Supplementary Note: Successive residue replacements in a 77-residue minibinder against a tetratricopeptide repeat protein from Hyphomicrobiales

The target was a tetratricopeptide repeat protein from Hyphomicrobiales, of which the sequence shown may be a single domain.

Target sequence: MMMDIVADVLLMLSSFALRTQFLEKATFYSRVGVALYPEDVRLREIYAYALLVDGKIAEAKDALESITSNSRNVAFLRMKILLQLSPPSGERQNAIKIYLRKEYV

Starting minibinder sequence: MKKTKFEKLKEYLKKKLGKYASEFTEEDFEILEQLSEMEDGEVKELFAKIESGEMAKEVEEAQKRLRKFMDEHFEED

All structures described here were computed models, and whether each change strengthened or weakened binding was likewise a computational prediction that no experiment has tested.

The first round combined two replacements in the starting design, L13A in helix 1 and D28L in helix 2. There is reason to expect that the pair makes binding to the target weaker, and neither was kept. In the starting design, the binder's L13 lay against the target's V9, while its D28 formed a salt bridge with the target's K25 and a hydrogen bond with Y29. The variant gave no reliable model of the complex, so its new contacts cannot be described. Loss of the negative charge facing K25 may have contributed, as may the smaller side chain at position 13, but the round does not separate them.

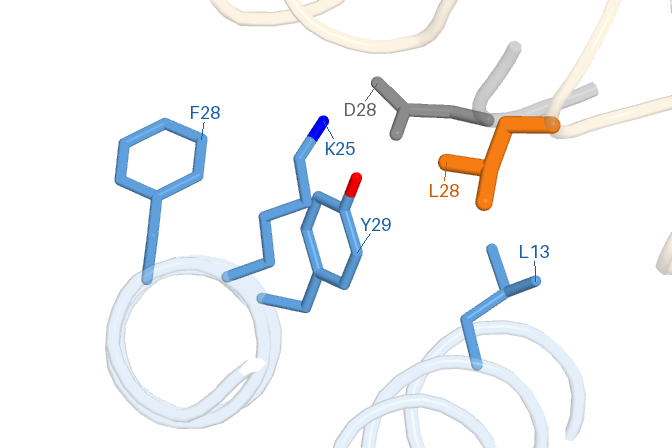
Close-up of D28L with target residues L13, K25, F28 and Y29; the old side chain is gray, the new one orange and the target's residues blue. These views use one predicted model apiece and draw its polar contacts as dashes; the text counts only contacts that most of the models share.

The second round tested V59A, in helix 4 of the binder. With A59 in place, the target was predicted to be engaged as well as by the best design so far, which remained the starting design. V59 had only grazed the target's L11, M12 and S15, and A59 did the same. Small shifts appeared elsewhere: the binder's L46 reached the target's F16, and its E54 and M55 both reached N73. A plausible reading is that the valine had little contact to lose, so a smaller nonpolar side chain cost little.

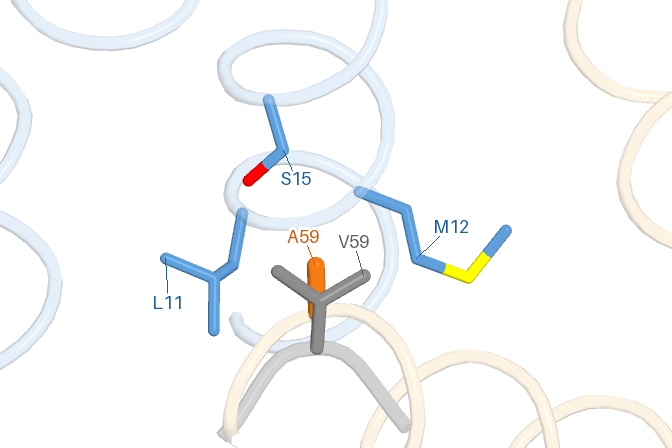
Close-up of V59A with target residues L11, M12 and S15.

The third round tested L32V, in helix 2. Following this replacement, predicted binding to the target was essentially unaltered, and L32 was retained. The leucine had rested against the target's V9; the valine kept that contact and added one with L13. Away from the site, the binder's M55 gained contacts with the target's N73 and L77, while its E27 lost a salt bridge with K25. Both side chains are nonpolar and of similar size, which probably explains why either was accepted beside V9.

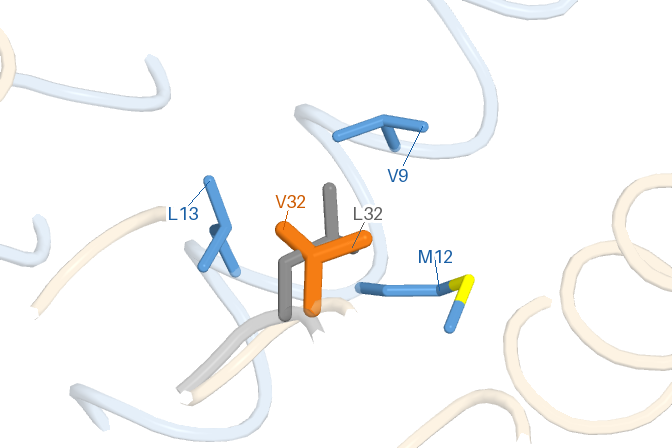
Close-up of L32V with target residues V9, M12 and L13.

The fourth round returned to helix 1 with a single replacement, L13R. There is reason to expect that it makes binding to the target much weaker, and the starting design was again retained. L13 had been in contact with the target's V9. As in the first round, the variant produced no dependable model of the bound state, so the fate of that contact is unknown. The likely difficulty is that arginine brings a long, positively charged side chain to a place where leucine had met a nonpolar valine.

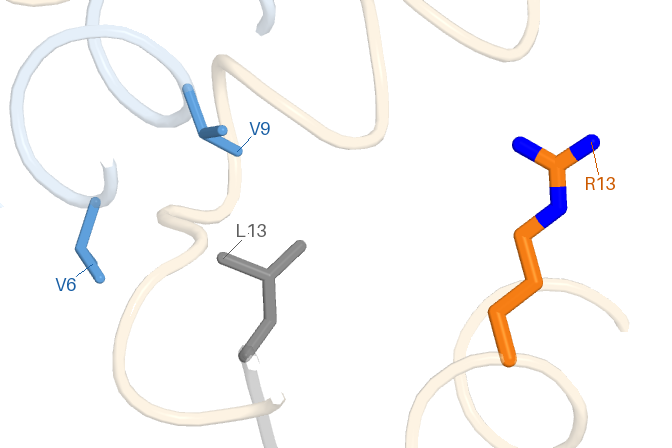
Close-up of L13R, with the variant laid onto the earlier design's pose, and target residues V6 and V9.

The fifth round tested R65K, in helix 4. With K65 in place, the target was predicted to be engaged about as well as by the best design so far, and R65 was kept. The arginine had formed a salt bridge with the target's D8, touched M3 and lain near the like-charged R42. The lysine preserved the salt bridge and the proximity to R42, but touched M2 rather than M3. The binder's M55 also gained a contact with N73. Retention of the positive charge opposite D8 is the simplest explanation for the similar result.

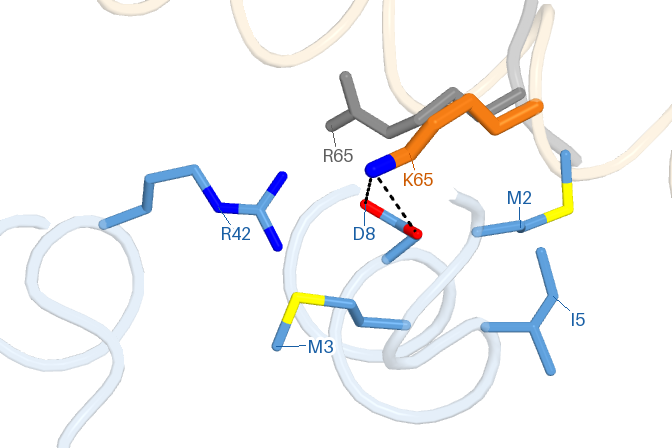
Close-up of R65K with target residues M2, M3, I5, D8 and R42.

The sixth round paired I50L, in the loop between helices 3 and 4, with Q63H in helix 4. Following these replacements, binding to the target was predicted to be greatly enhanced, and both were carried forward. The contacts do not account for so large a change. I50 had only brushed the target's S15 and Y49, and L50 showed no lasting contact at all. At position 63, glutamine and histidine both lay against the target's M12. Elsewhere, the binder's M55 gained a contact with N73 and its L46 lost one with R19. The two replacements were not tested apart, so the gain belongs to the pair.

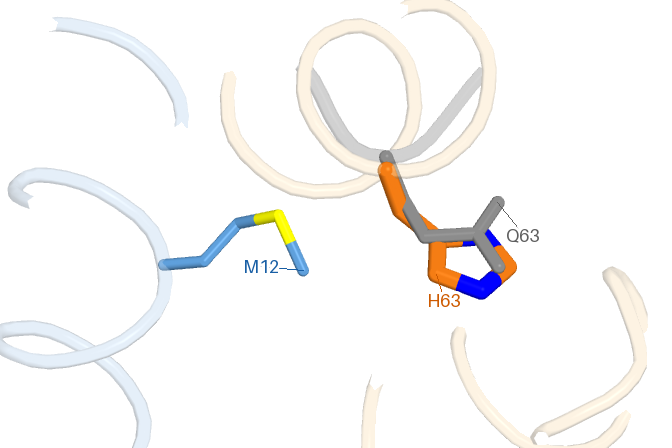
Close-up of Q63H with target residue M12.

The seventh round joined F47N in helix 3 to A62K in helix 4. There is reason to expect that the pair makes binding to the target much weaker, and neither was retained. F47 had been in contact with the target's S15, F16 and R19, whereas N47 only grazed F16. K62 kept A62's contact with D8, added a salt bridge to it, and exchanged M12 for L11. The binder's E58 gained a salt bridge with the target's R42 and moved away from the like-charged E45, but E51 lost its salt bridge with K80 and M55 its contact with Y49. The new salt bridges evidently did not compensate in the prediction. Replacing a large aromatic side chain with a small polar one may be the main cause, although A62K cannot be excluded.

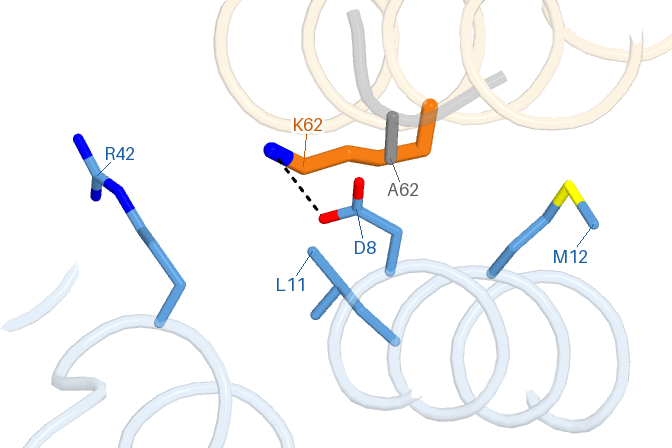
Close-up of A62K with target residues D8, L11, M12 and R42.

The eighth round combined Y20F, in the loop before helix 2, with V59T in helix 4. With both in place, the target was predicted to be engaged better than by the best design so far, and both were carried forward. F20 touched the same target residues as Y20, namely V32, A35 and L36. T59 kept the valine's contacts with M12 and S15 and added a hydrogen bond to S15. In addition, the binder's L50 came into contact with R19 and its F69 with M3. The hydroxyl group of threonine, which valine lacks, may have helped through S15, but this round alone does not assign the gain to either position.

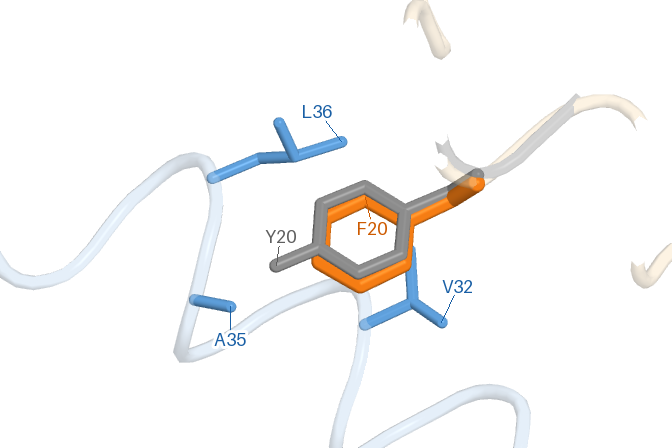
Close-up of Y20F with target residues V32, A35 and L36.

The ninth round paired F24L, in the loop before helix 2, with L35M in that helix. Following these replacements, binding to the target was predicted to be greatly reduced, and both were discarded. F24 had contacted the target's L10, F28, Y29 and V32; L24 kept only F28 and Y29. M35 retained the leucine's contacts with M12 and F16. Other contacts were also lost: F20 with A35, the salt bridge between the binder's E27 and the target's K25, and the hydrogen bond between the binder's E51 and Y49. L46 regained R19. Leucine is smaller than phenylalanine and probably filled this nonpolar site less well, although the effect of L35M was not isolated.

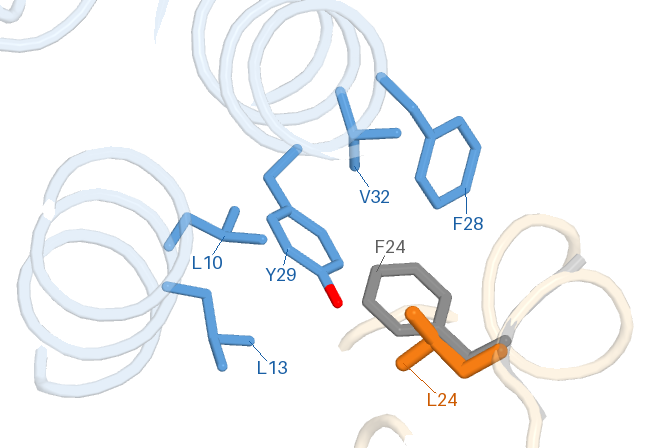
Close-up of F24L with target residues L10, L13, F28, Y29 and V32.

The tenth round combined E23P, again in the loop before helix 2, with L50V in the loop before helix 4. There is reason to expect that the pair makes binding to the target weaker, and the best design so far was unchanged. P23 touched the target's F28, as E23 had. L50 had been in contact with R19, but V50 made no lasting contact. Nearby, the binder's K49 also lost R19, while E51 lost both its hydrogen bond to Y49 and its contact with F76. The shorter valine may simply have reached less far, but a contribution from proline, which restricts the backbone, remains possible.

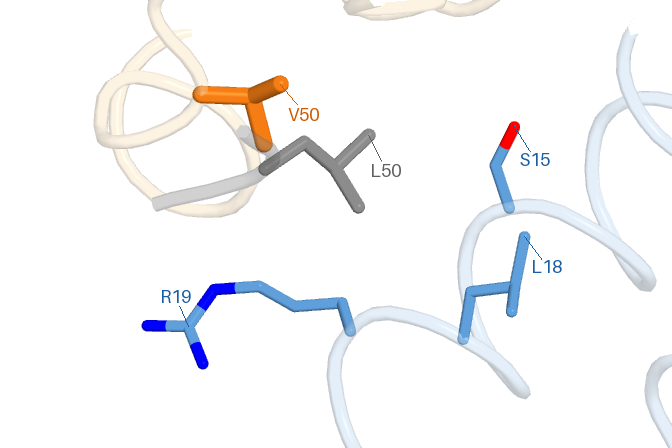
Close-up of L50V with target residues S15, L18 and R19.

The eleventh round tested E51G, in the same loop before helix 4. With G51 in place, the target was predicted to be engaged better than by the best design so far, and the glycine was carried forward. The direct contacts alone would not have suggested this. E51 had formed a hydrogen bond with the target's Y49 and a salt bridge with K80, and had touched F76; G51 merely skimmed Y49 and F76. The neighboring loop changed as well. The backbone of the binder's A48 gained a hydrogen bond to R19, and L50 moved from R19 to S15, while K49 lost R19 and F69 lost M3. Glycine gives a backbone more freedom, which may have allowed the loop to settle more favorably.

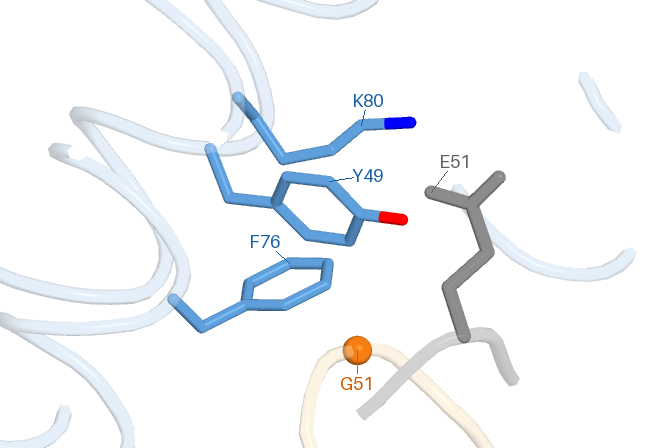
Close-up of E51G with target residues Y49, F76 and K80.

The twelfth round tested F69Y, near the end of helix 4. Following this replacement, predicted binding to the target was essentially unaltered, and F69 was retained. Phenylalanine and tyrosine both lay against the target's I5, and no other contact changed. The aromatic ring common to both probably supplies what matters here, with the added hydroxyl group making little difference.

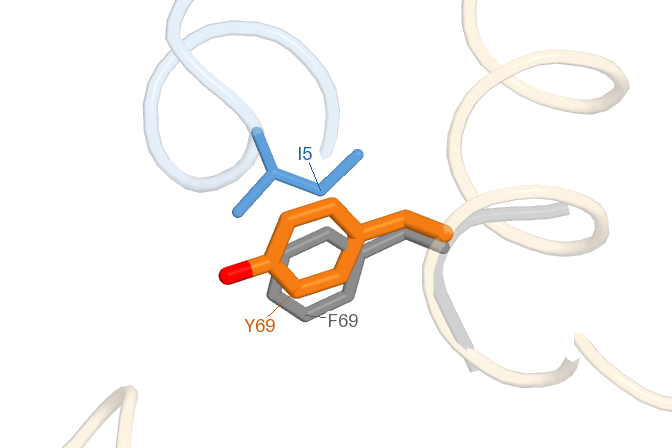
Close-up of F69Y with target residue I5.

The thirteenth round paired M55Y with F69L, both in helix 4. There is reason to expect that the two together make binding to the target weaker, and neither was kept. Locally, contacts increased. Y55 held M55's contacts with the target's E45, Y49 and N73, added I46, and formed a side-chain hydrogen bond to the backbone of E45. L69 kept I5 and added M2, which the binder's F74 also reached. The losses lay elsewhere: the hydrogen bond from the backbone of A48 to R19, and S52's hydrogen bond to N73 and contact with F76. The bulkier tyrosine may have disturbed the neighboring loop, but the pairing leaves this uncertain.

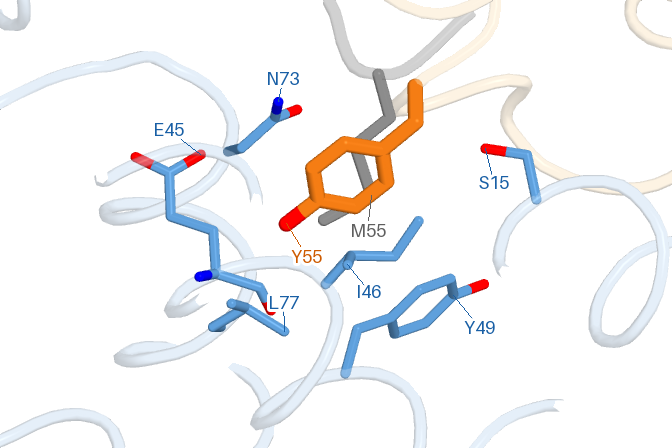
Close-up of M55Y with target residues S15, E45, I46, Y49, N73 and L77.

The fourteenth round combined S52V, in the loop before helix 4, with H63F in that helix. With both in place, the target was predicted to be engaged worse than by the best design so far, and both were dropped. S52 had formed a hydrogen bond with the target's N73 and touched R72 and F76. V52 touched N73, F76 and Y99 without a hydrogen bond. F63 lay against M12, as H63 had. The hydrogen bond from A48's backbone to R19 was lost, as was T59's contact with M12, despite small gains by the binder's E27, L32 and R65 at K25, L13 and D8, respectively. Valine's side chain cannot form the serine's hydrogen bond, a likely but unisolated cause.

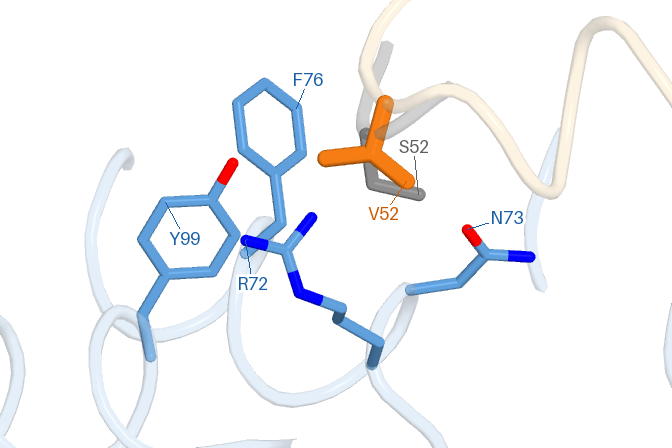
Close-up of S52V with target residues R72, N73, F76 and Y99.

The fifteenth round paired L50I with G51N, adjacent residues in the loop before helix 4. Following these replacements, binding to the target was predicted to be reduced, and L50 and G51 were retained. L50 had rested on the target's S15, whereas I50 only grazed S15 and Y49. N51 made fuller contact with Y49 and F76 than G51 had, yet the hydrogen bond between A48's backbone and R19 disappeared. Asparagine lacks glycine's backbone freedom, which may have mattered more than its added contacts, though the part played by isoleucine is unresolved.

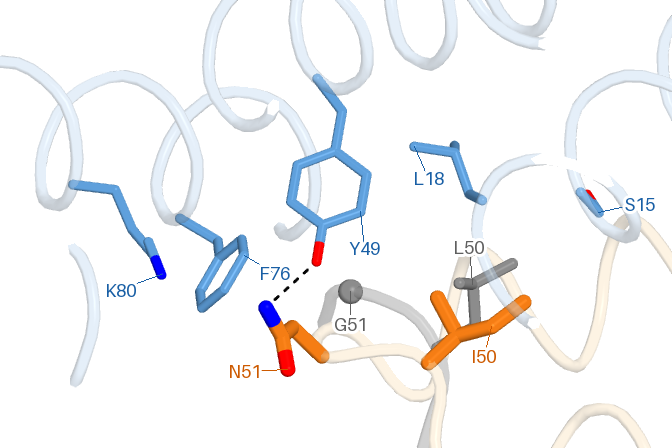
Close-up of L50I and G51N with target residues S15, L18, Y49, F76 and K80.

The sixteenth round combined L35I in helix 2 with E54Q in helix 4. There is reason to expect that the pair makes binding to the target neither stronger nor weaker, and the best design so far was kept. I35 touched the target's M12 and F16, just as L35 had. E54 had been in contact with R72; Q54 instead touched N73 and formed side-chain hydrogen bonds to the backbone of R72 and N73. The binder's L50 also gained R19. Isoleucine is as nonpolar as leucine and similar in size, in keeping with its acceptance, but the new hydrogen bonds brought no predicted benefit.

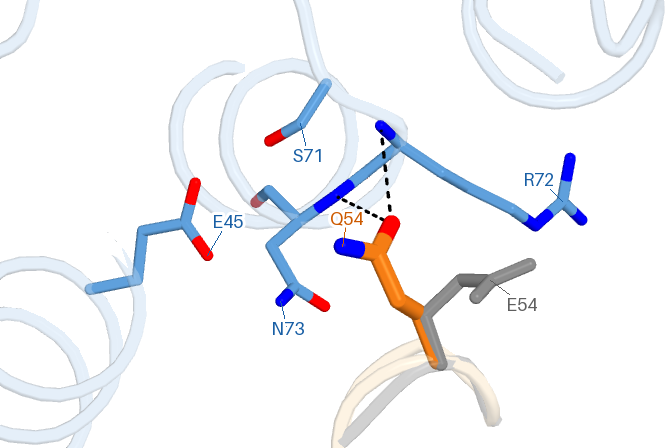
Close-up of E54Q with target residues E45, S71, R72 and N73.

The seventeenth round tested F20Y, which restored the starting residue in the loop before helix 2. With Y20 in place, the target was predicted to be engaged as well as by the best design so far, and F20 was retained. Both side chains touched the target's V32, A35 and L36. The aromatic ring therefore appears sufficient at this position, and the hydroxyl group of little consequence. By inference, Y20F may have contributed little to the gain seen when it was introduced with V59T.

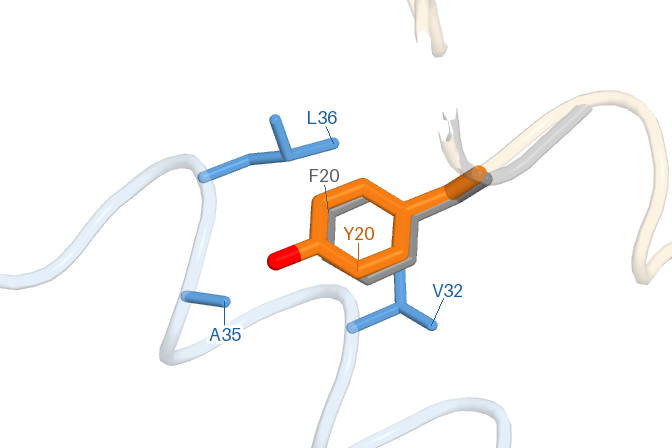
Close-up of F20Y with target residues V32, A35 and L36.

The best design overall was thus the one established by E51G. It differed from the starting design by Y20F, I50L, E51G, V59T and Q63H, and was predicted to bind far better.

Final minibinder sequence: MKKTKFEKLKEYLKKKLGKFASEFTEEDFEILEQLSEMEDGEVKELFAKLGSGEMAKETEEAHKRLRKFMDEHFEED

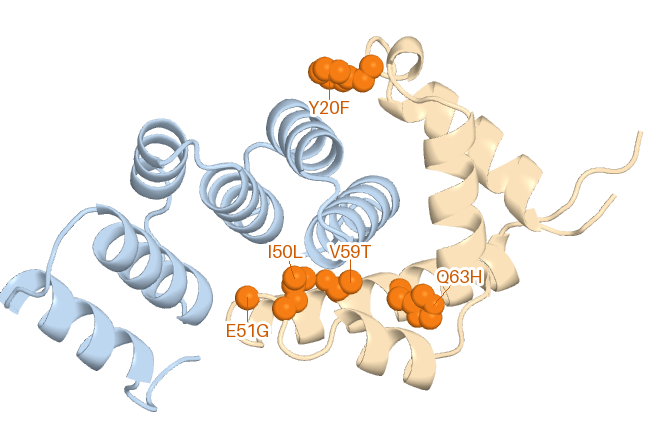
The whole final complex, with the target in pale blue, the binder in pale orange and the side chains that differ from the start shown as orange spheres.

Taken together, the predictions favor a binder that presents nonpolar side chains to the target's helical surface and places charge only where the target offers a partner. At position 13, facing V6 and V9, they favor leucine and speak clearly against arginine. Position 32, beside V9, accepts leucine or valine. Position 20 accepts phenylalanine or tyrosine against V32, A35 and L36, and position 69 accepts either against I5. Large aromatic residues also seem advisable at position 24, among L10, F28, Y29 and V32, and at position 47, near S15, F16 and R19, although the unfavorable replacements at both were tested only in pairs.

For charge, a positive residue at position 65, either arginine or lysine, suits D8. An aspartate at position 28 suits K25 and Y29, with the reservation that D28L was tested only alongside L13A. In the loop before helix 4, glycine is favored over glutamate at position 51, even at the cost of direct contacts. Leucine at position 50 and serine at position 52, the latter bonded to N73, are the safer choices, but their alternatives were never tested alone. In helix 4, threonine at position 59 and histidine at position 63 arrived in favorable pairs, so their individual value remains open. What the predictions advise against is a charged side chain facing V9, a smaller or polar residue in place of a well-placed aromatic one, and the assumption that added contacts alone will strengthen binding.